Side-chain swaps in a minibinder against a bacterial Hsp90 activator homologue

The starting design is a helical minibinder of 66 residues that meets its target mainly through its second helix, fourth helix and C-terminal tail. The target is a bacterial Activator of Hsp90 ATPase homologue 1/2-like C-terminal domain-containing protein. All structures here are computer predictions, and every outcome is calculated from the modelled interface, not measured.

Target sequence: MDNTLIIKKERQIKADTEKVWAVLTNPAEITKWLGVTATSDWRPQSEIIFAFTWDGKIYNDKGIIIQFEKEKVFSYSYWSGFSGLPDSPENYSEIEFVLDPNELGVTLKLTHSNFASETMYKHSDNNWEETLNEIKKLAEE

Starting binder sequence: MSKEKFLEVALKNYEEEEDLMIKKIYERIIEEGGSYFVSAGYSIEETDEKDIPKIVEEILNKLHIF

The predicted pose of the binder on its target:
């Protein structure tokens, strides 16, 4: 039985794949919709780190890039130090963005799966709605 | 509610909470005597005790953590 805690969401974005890709993968853009400093070598199997500060403490949320196909697919594993869960393989989830171009622009498809718990799933489900709206807004500017 | 009652409720909710992220938000509220709650845009005096858990969840969701 596959993990049934899977988030699937999409947005229709009035922009081309180049613009949507830049919003998703340019660190300066990522800061605008995620509030973190993103660093990586931006290739499959490289580490990606999402750094932020809360209550005077630095968190280095992180993962491994799985797919990085320019203007098509960006996916990575993800663990958050804010979760209170240990940095162990069972506590990593998987995030995938697929860009599907069409006559109206791009359908951006999000899949977030392999959650460590229902609690993490519920928090992420809420957060993705607002985050995807911000990505769409930035891409359509 | 009064600040004293608010902190009493927050401590009770903190002690009963199993969600580690929600516990962090309660802990910060308690440590600063409720000022974090006010800084997040909520009025202690105008808040009903039953709405505190929903507000704490709203505060956490503004952090955009996945």
């Amino acid at each position: 039985m596959d993990n049934t805690l899977i988030i699937k969401k999409e947005r229709q974005i009035k922009a081309d794949t180049e613009k949507v890709w830049a919003v998703l993968t340019n660190p300066a853009e990522i800061t605008k919709w995620l509030g973190v400093t993103a660093t990586s070598d931006w290739r499959p199997q490289s580490e990606i780190i999402f750094a932020f500060t809360w209550d005077g403490k630095i968190y280095n949320d992180k993962g491994i890039i799985i797919q990085f196909e320019k203007e098509k697919v960006f996916s990575y594993s993800y663990w958050s130090g804010f979760s209170g869960l240990p940095d162990s393989p069972e506590n990593y989830s998987e995030i995938e963005f697929v860009l599907d171009p069409n006559e109206l622009g791009v359908t951006l498809k999000l899949t977030h799966s392999n959650f460590a718990s229902e609690t993490m799933y519920k928090h992420s489900d809420n957060n993705w709605e607002e985050t995807l709206n911000e990505i769409k807004k930035l891409a359509e500017e | 509610m009064s600040k004293e009652k608010f902190l009493e409720v927050a401590l009770k909710n903190y002690e009963e909470e199993e969600d580690l992220m929600i516990k962090k938000i309660y802990e910060r509220i308690i440590e600063e005597g409720g000022s974090y709650f006010v800084s997040a845009g909520y009025s202690i005096e105008e808040t009903d005790e039953k709405d505190i858990p929903k507000i704490v969840e709203e505060i956490l969701n503004k952090l955009h953590i996945f």

On the binder's second helix, Met21 lies against the target's Phe82, Ser83, Met120 and His123, while the binder's Lys24, Ile25 and Arg28 gather around target Trp54. Binder Leu60, Leu63 and Ile65 also converge on target Phe82. At the end of the tail, Phe66 sits among target residues including Leu34, Tyr78 and Trp128. Beside this largely nonpolar surface, target Asp55 lies near the binder's Arg28, Glu31 and Glu32. Each step makes one swap in the current lead, the best design so far.

Step 1. K24M replaces a lysine on the binder's second helix that rests against target Trp54 and Phe82. The swap is expected to reduce affinity and is set aside. The variant cannot be placed on the target with confidence, so its contacts are unknown, and any role for the lost charge is conjecture.

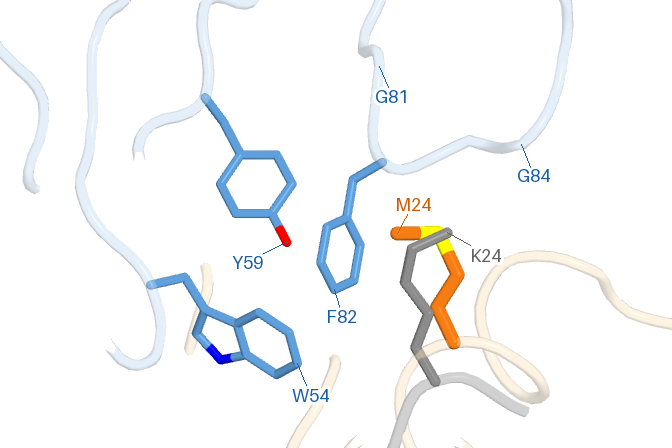
K24M beside target Trp54, Tyr59 and Phe82, with the old side chain in gray, the new one in orange and target residues in blue. Each close-up shows one of several predicted models, with close polar atoms joined by dashes; only those that persist from model to model count as bonds in the text.

Step 2. R28I, a turn farther along, changes an arginine that touches target Trp54 and forms a salt bridge with target Asp55. This is expected to enhance affinity, and the variant becomes the current lead. Ile28 meets target Tyr59 and Phe82, and its neighbours resettle: binder Leu20, Met21 and Ile25 gain target Leu85, Thr119 and Phe82, respectively, while binder Met21, Ile22 and Lys24 lose target Phe82, His123 and Trp54. A compact hydrophobic group among the aromatic rings is probably worth more than the salt bridge, although the wider adjustment may contribute.

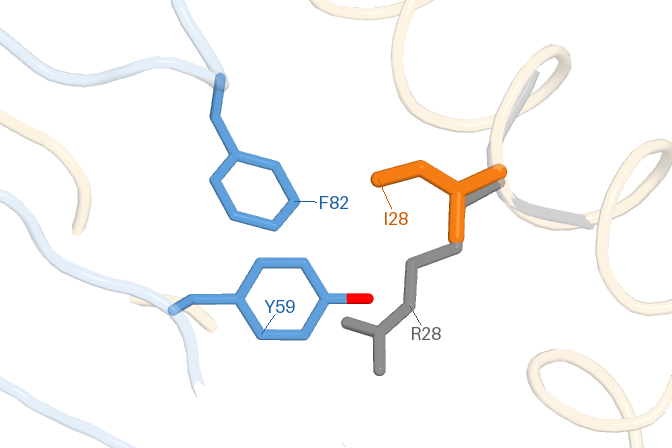
R28I with target Tyr59 and Phe82, the old binder superimposed on the new pose.

Step 3. E32S shortens a glutamate on the second helix that, in the current lead, makes a salt bridge to target Lys57. Predicted affinity stays about level, so Glu32 remains. Serine finds no lasting partner on the target, which suggests that the glutamate brings little net benefit in this setting.

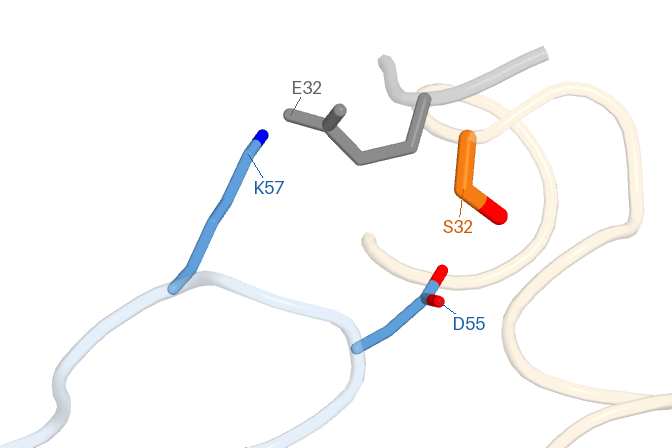
E32S near target Asp55 and Lys57.

Step 4. M21L puts a branched side chain in place of the second-helix methionine that contacts target Ser83, Thr119, Met120 and His123. The change is expected to hurt, and the lead keeps methionine. Leucine trades target Thr119 for Phe82, while binder Asp19 loses target Thr119 and binder Leu20 loses target Leu85. Methionine's longer, flexible chain may fit in a way that lets its neighbours stay seated.

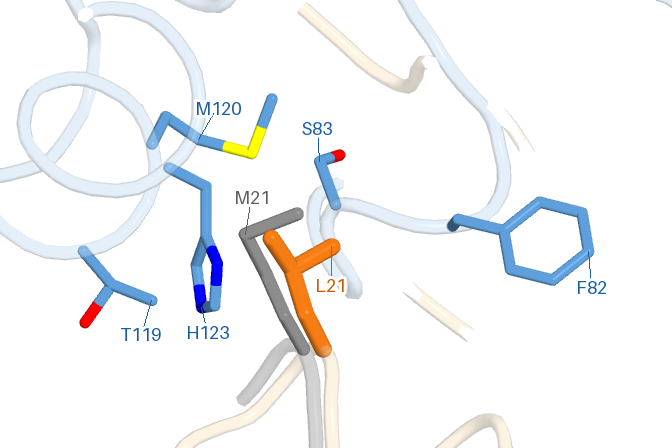
M21L among target Phe82, Ser83, Thr119, Met120 and His123.

Step 5. D19L alters the loop aspartate just before the binder's second helix, where it touches target Thr119. A large drop in affinity is expected, and the swap is rejected. No reliable bound arrangement emerges to explain it. Aspartate often caps the start of a helix by accepting hydrogen bonds from the backbone, so one possibility is that leucine removes such a cap.

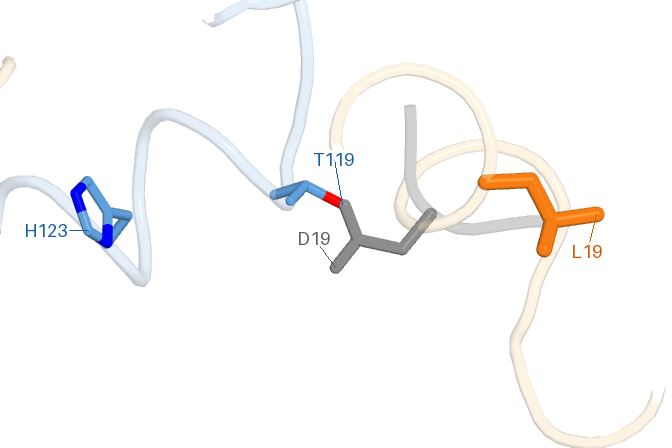
D19L beside target Thr119 and His123.

Step 6. L20V trims the leucine at the start of the second helix, which lies across Gly84 and Leu85 in a target loop. Because the swap is expected to reduce affinity, Leu20 stays. Valine reaches only Gly84 of that pair. Elsewhere, binder Asp19 and Tyr36 lose their packing against target Thr119 and Tyr59, although binder His64 gains target Leu34. Shorter reach is a likely cause, perhaps compounded by valine's weaker preference for helices.

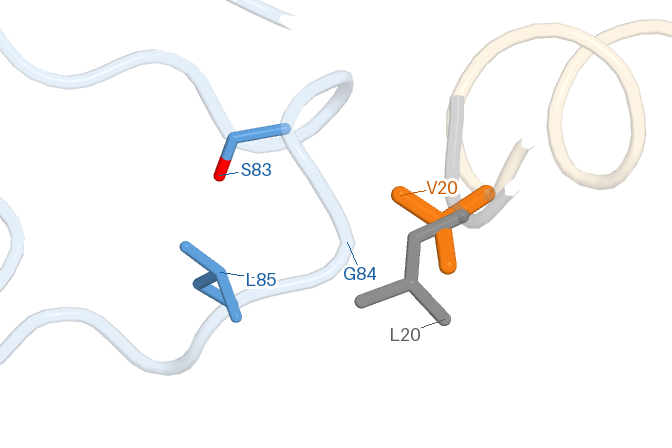
L20V alongside target Ser83, Gly84 and Leu85.

Step 7. F66H changes the binder's last residue, which nestles among target Leu34, Tyr78, Asn127, Trp128 and Thr131 and makes a backbone hydrogen bond to that tyrosine. Little change in affinity is expected, and the lead stands. Histidine packs against only Tyr78 and Trp128 of this group, but keeps the backbone bond and adds another to target Ser124. The polar gain may offset the reduced packing.

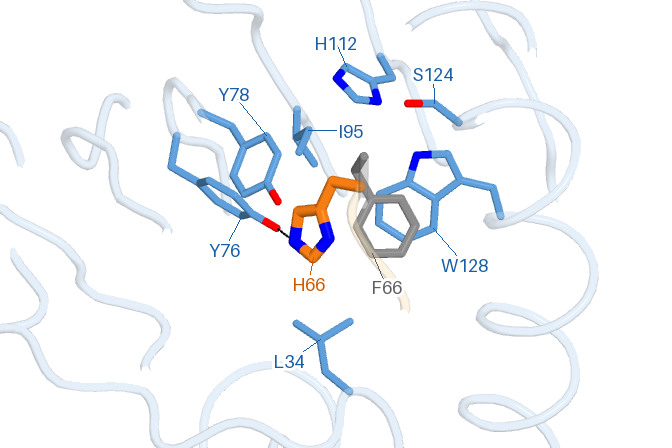
F66H with target Leu34, Tyr78, Ser124 and Trp128 among the surrounding residues.

Step 8. D19Q exchanges the loop aspartate beside target Thr119 for a longer, neutral, polar residue. This is expected to hurt badly, so Asp19 is retained. As with leucine, the binder's placement is too uncertain to yield contacts. The two results suggest that polarity alone is insufficient and that aspartate's charge or short reach matters, as it would in a helix cap.

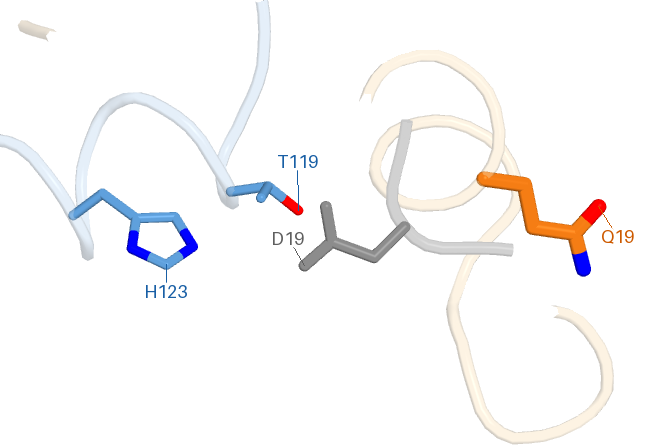
D19Q next to target Thr119 and His123.

Step 9. F66Y adds a hydroxyl to the binder's terminal ring, in the target pocket that includes Tyr78, Trp128 and Thr131. The swap is expected neither to help nor to hurt, and it is not carried forward. Tyrosine preserves phenylalanine's contacts and adds a hydrogen bond to target Thr131. That bond may only repay the cost of taking the hydroxyl out of water.

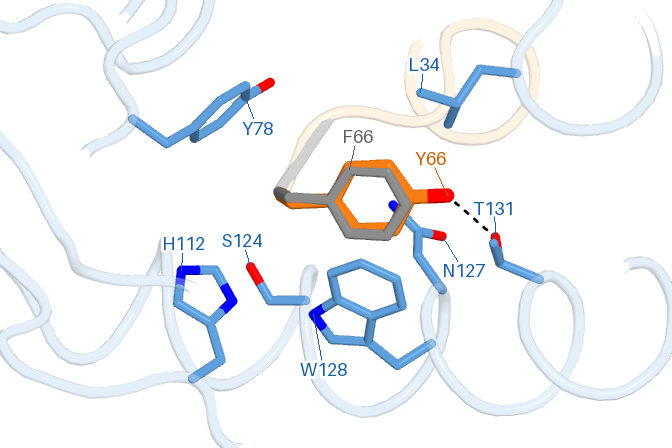
F66Y amid target Leu34, Tyr78, Asn127, Trp128 and Thr131.

Step 10. S35T adds a methyl group to a serine on the binder's third helix that hydrogen-bonds to target Asp55. Expected affinity is essentially unchanged, leaving serine in place. Threonine makes the same bond, so the shared hydroxyl appears to be the relevant feature.

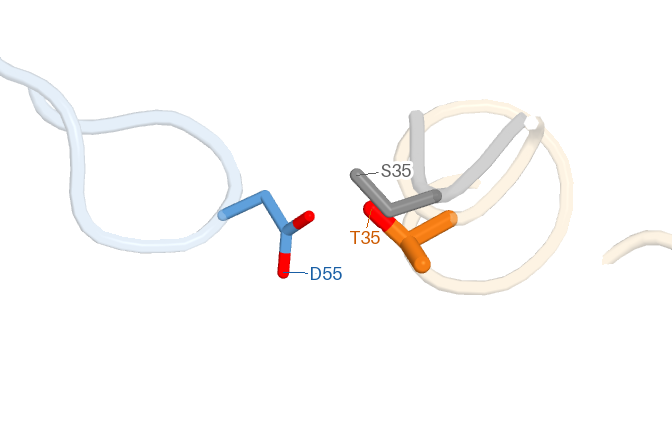
S35T beside target Asp55.

Step 11. L63F enlarges a leucine on the fourth helix that leans on target Trp54 and Phe82. The prediction is for similar affinity, and the lead keeps leucine. Phenylalanine holds those contacts and reaches target Phe52, while binder Tyr36 gains a backbone hydrogen bond to target Trp54. There seems to be room for either side chain, but the contacts do not explain why the additions bring no benefit.

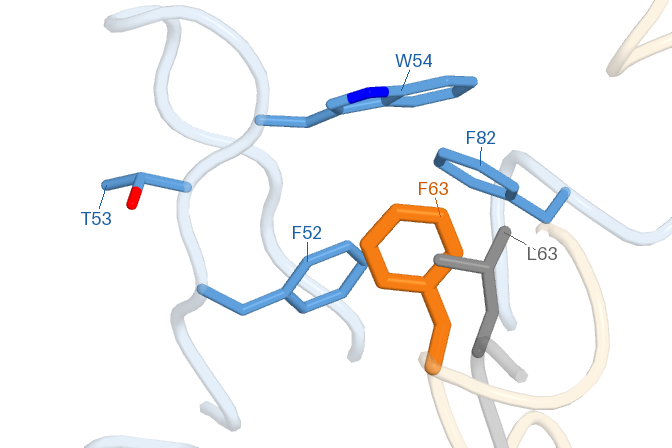
L63F against target Phe52, Trp54 and Phe82.

Step 12. I65V shortens a tail isoleucine that touches target Phe52 and Phe82 and makes a backbone hydrogen bond to target Asn127. No appreciable effect on affinity is expected, so Ile65 stays. Valine gives up target Phe52 but preserves the other interactions, which implies that the lost contact contributes little.

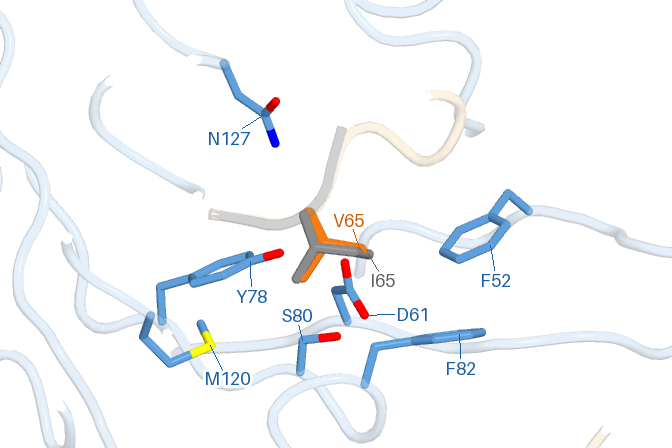
I65V near target Phe52, Phe82 and Asn127.

Step 13. Y36A removes the ring of a third-helix tyrosine that lies against target Trp54, Asp55 and Tyr59, hydrogen-bonding to the backbone of Trp54 and to Tyr59. The swap is expected to enhance affinity greatly, and this variant takes over as the current lead. Ala36 sits against target Trp54 and Asp55 and makes backbone hydrogen bonds to both. Binder His64 gains target Leu34, binder Ser39 loses its hydrogen bond to target Trp54, and binder Glu32 now lies near the like-charged target Asp55. Despite its own interactions, the bulky ring probably keeps the third helix's backbone from settling against the target.

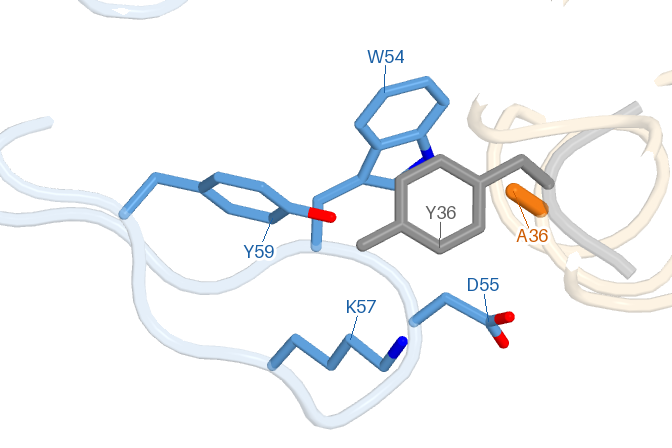
Y36A with target Trp54, Asp55, Lys57 and Tyr59.

Step 14. E32S is now made in the lead carrying Ala36, where binder Glu32 forms a salt bridge with target Lys57 and lies close to target Asp55. It is expected to help and is carried forward. Ser32 only grazes target Asp55, and binder Ser39 gains a hydrogen bond to that aspartate. Relief of charge repulsion is the likely reason. In step 3 the two acids are not in such close contact, which would explain why the same swap is neutral there.

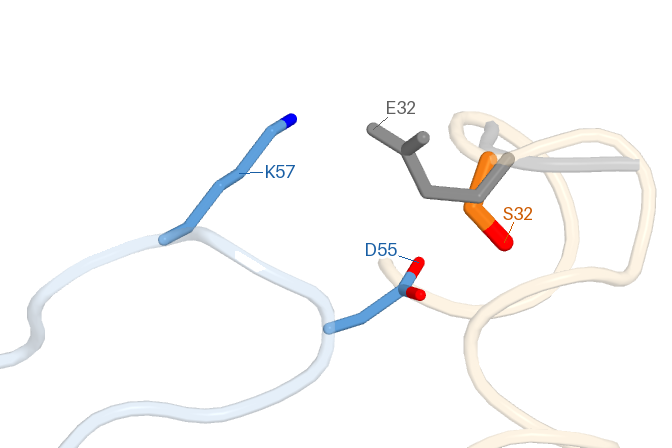
E32S beside target Asp55 and Lys57.

Step 15. K12E reverses the charge of a lysine on the binder's first helix that has no persistent contact with the target. Affinity is expected to hold steady, and the lead is unchanged. Glutamate likewise finds no partner, so the position is probably too remote for its charge to matter.

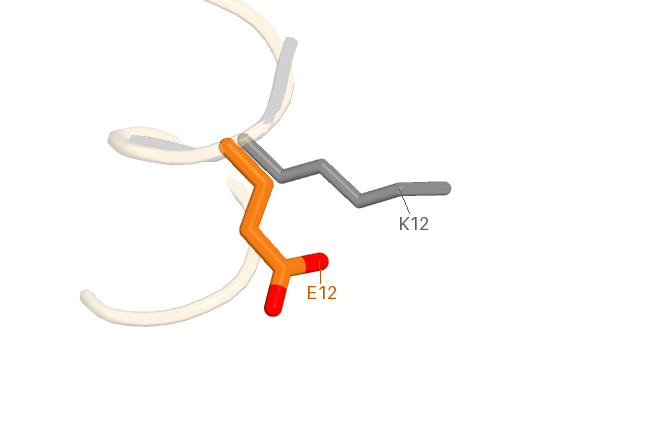
K12E, with no target residue near enough to be drawn.

Step 16. L60H places a polar ring on the fourth helix, where leucine rests against target His123. The expected effect is neutral, and Leu60 is kept. Histidine maintains the contact and adds a hydrogen bond to the same residue, perhaps just balancing the cost of partly burying a more polar group.

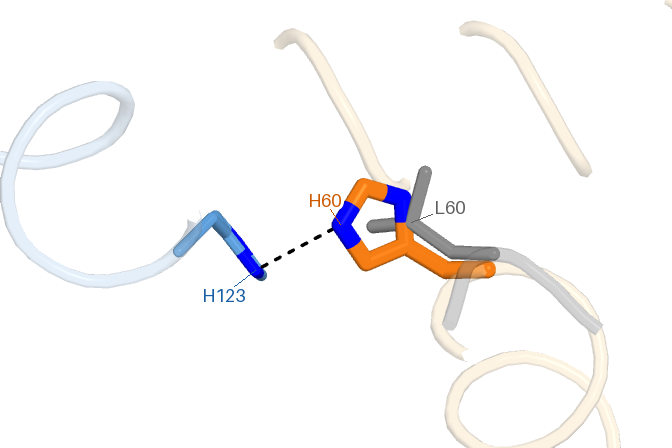
L60H next to target His123.

The best design overall is the lead from step 14, which carries R28I, E32S and Y36A. Its interface is modelled with confidence, and its predicted affinity is far better than that of the start.

Final binder sequence: MSKEKFLEVALKNYEEEEDLMIKKIYEIIIESGGSAFVSAGYSIEETDEKDIPKIVEEILNKLHIF

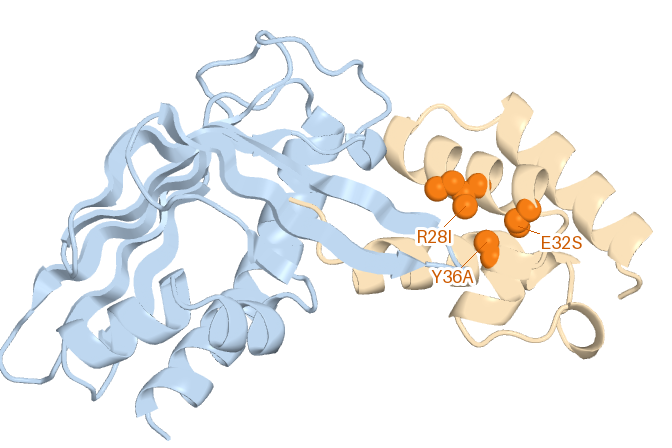
The final complex, with the target in pale blue, the binder in pale orange and the side chains changed by R28I, E32S and Y36A as orange spheres.

The predictions favor a binder that covers the target's aromatic patch of Phe52, Trp54, Tyr59 and Phe82 with hydrophobic side chains, supplied here chiefly by Ile25, Ile28, Leu63 and Ile65. Isoleucine is preferred to arginine at binder position 28, while position 63 tolerates phenylalanine and position 65 valine. Binder position 66 occupies the pocket by target Tyr78 and Trp128, where phenylalanine, tyrosine and histidine serve about equally, and position 60 accepts leucine or histidine.

Around target Trp54 and Asp55, the predictions favor small, uncharged binder residues. Alanine at 36 allows backbone hydrogen bonds, serine suits 32 once that alanine is present, and hydroxyls at 35 and 39 can bond to the aspartate. A bulky tyrosine at 36 and an acid close to target Asp55 are best avoided.

Near the start of the binder's second helix, every swap tried lowers predicted affinity. The models favor aspartate at 19 most strongly, along with leucine's reach at 20, flexible methionine at 21 and lysine at 24, and they argue against even the conservative replacements tried in this stretch.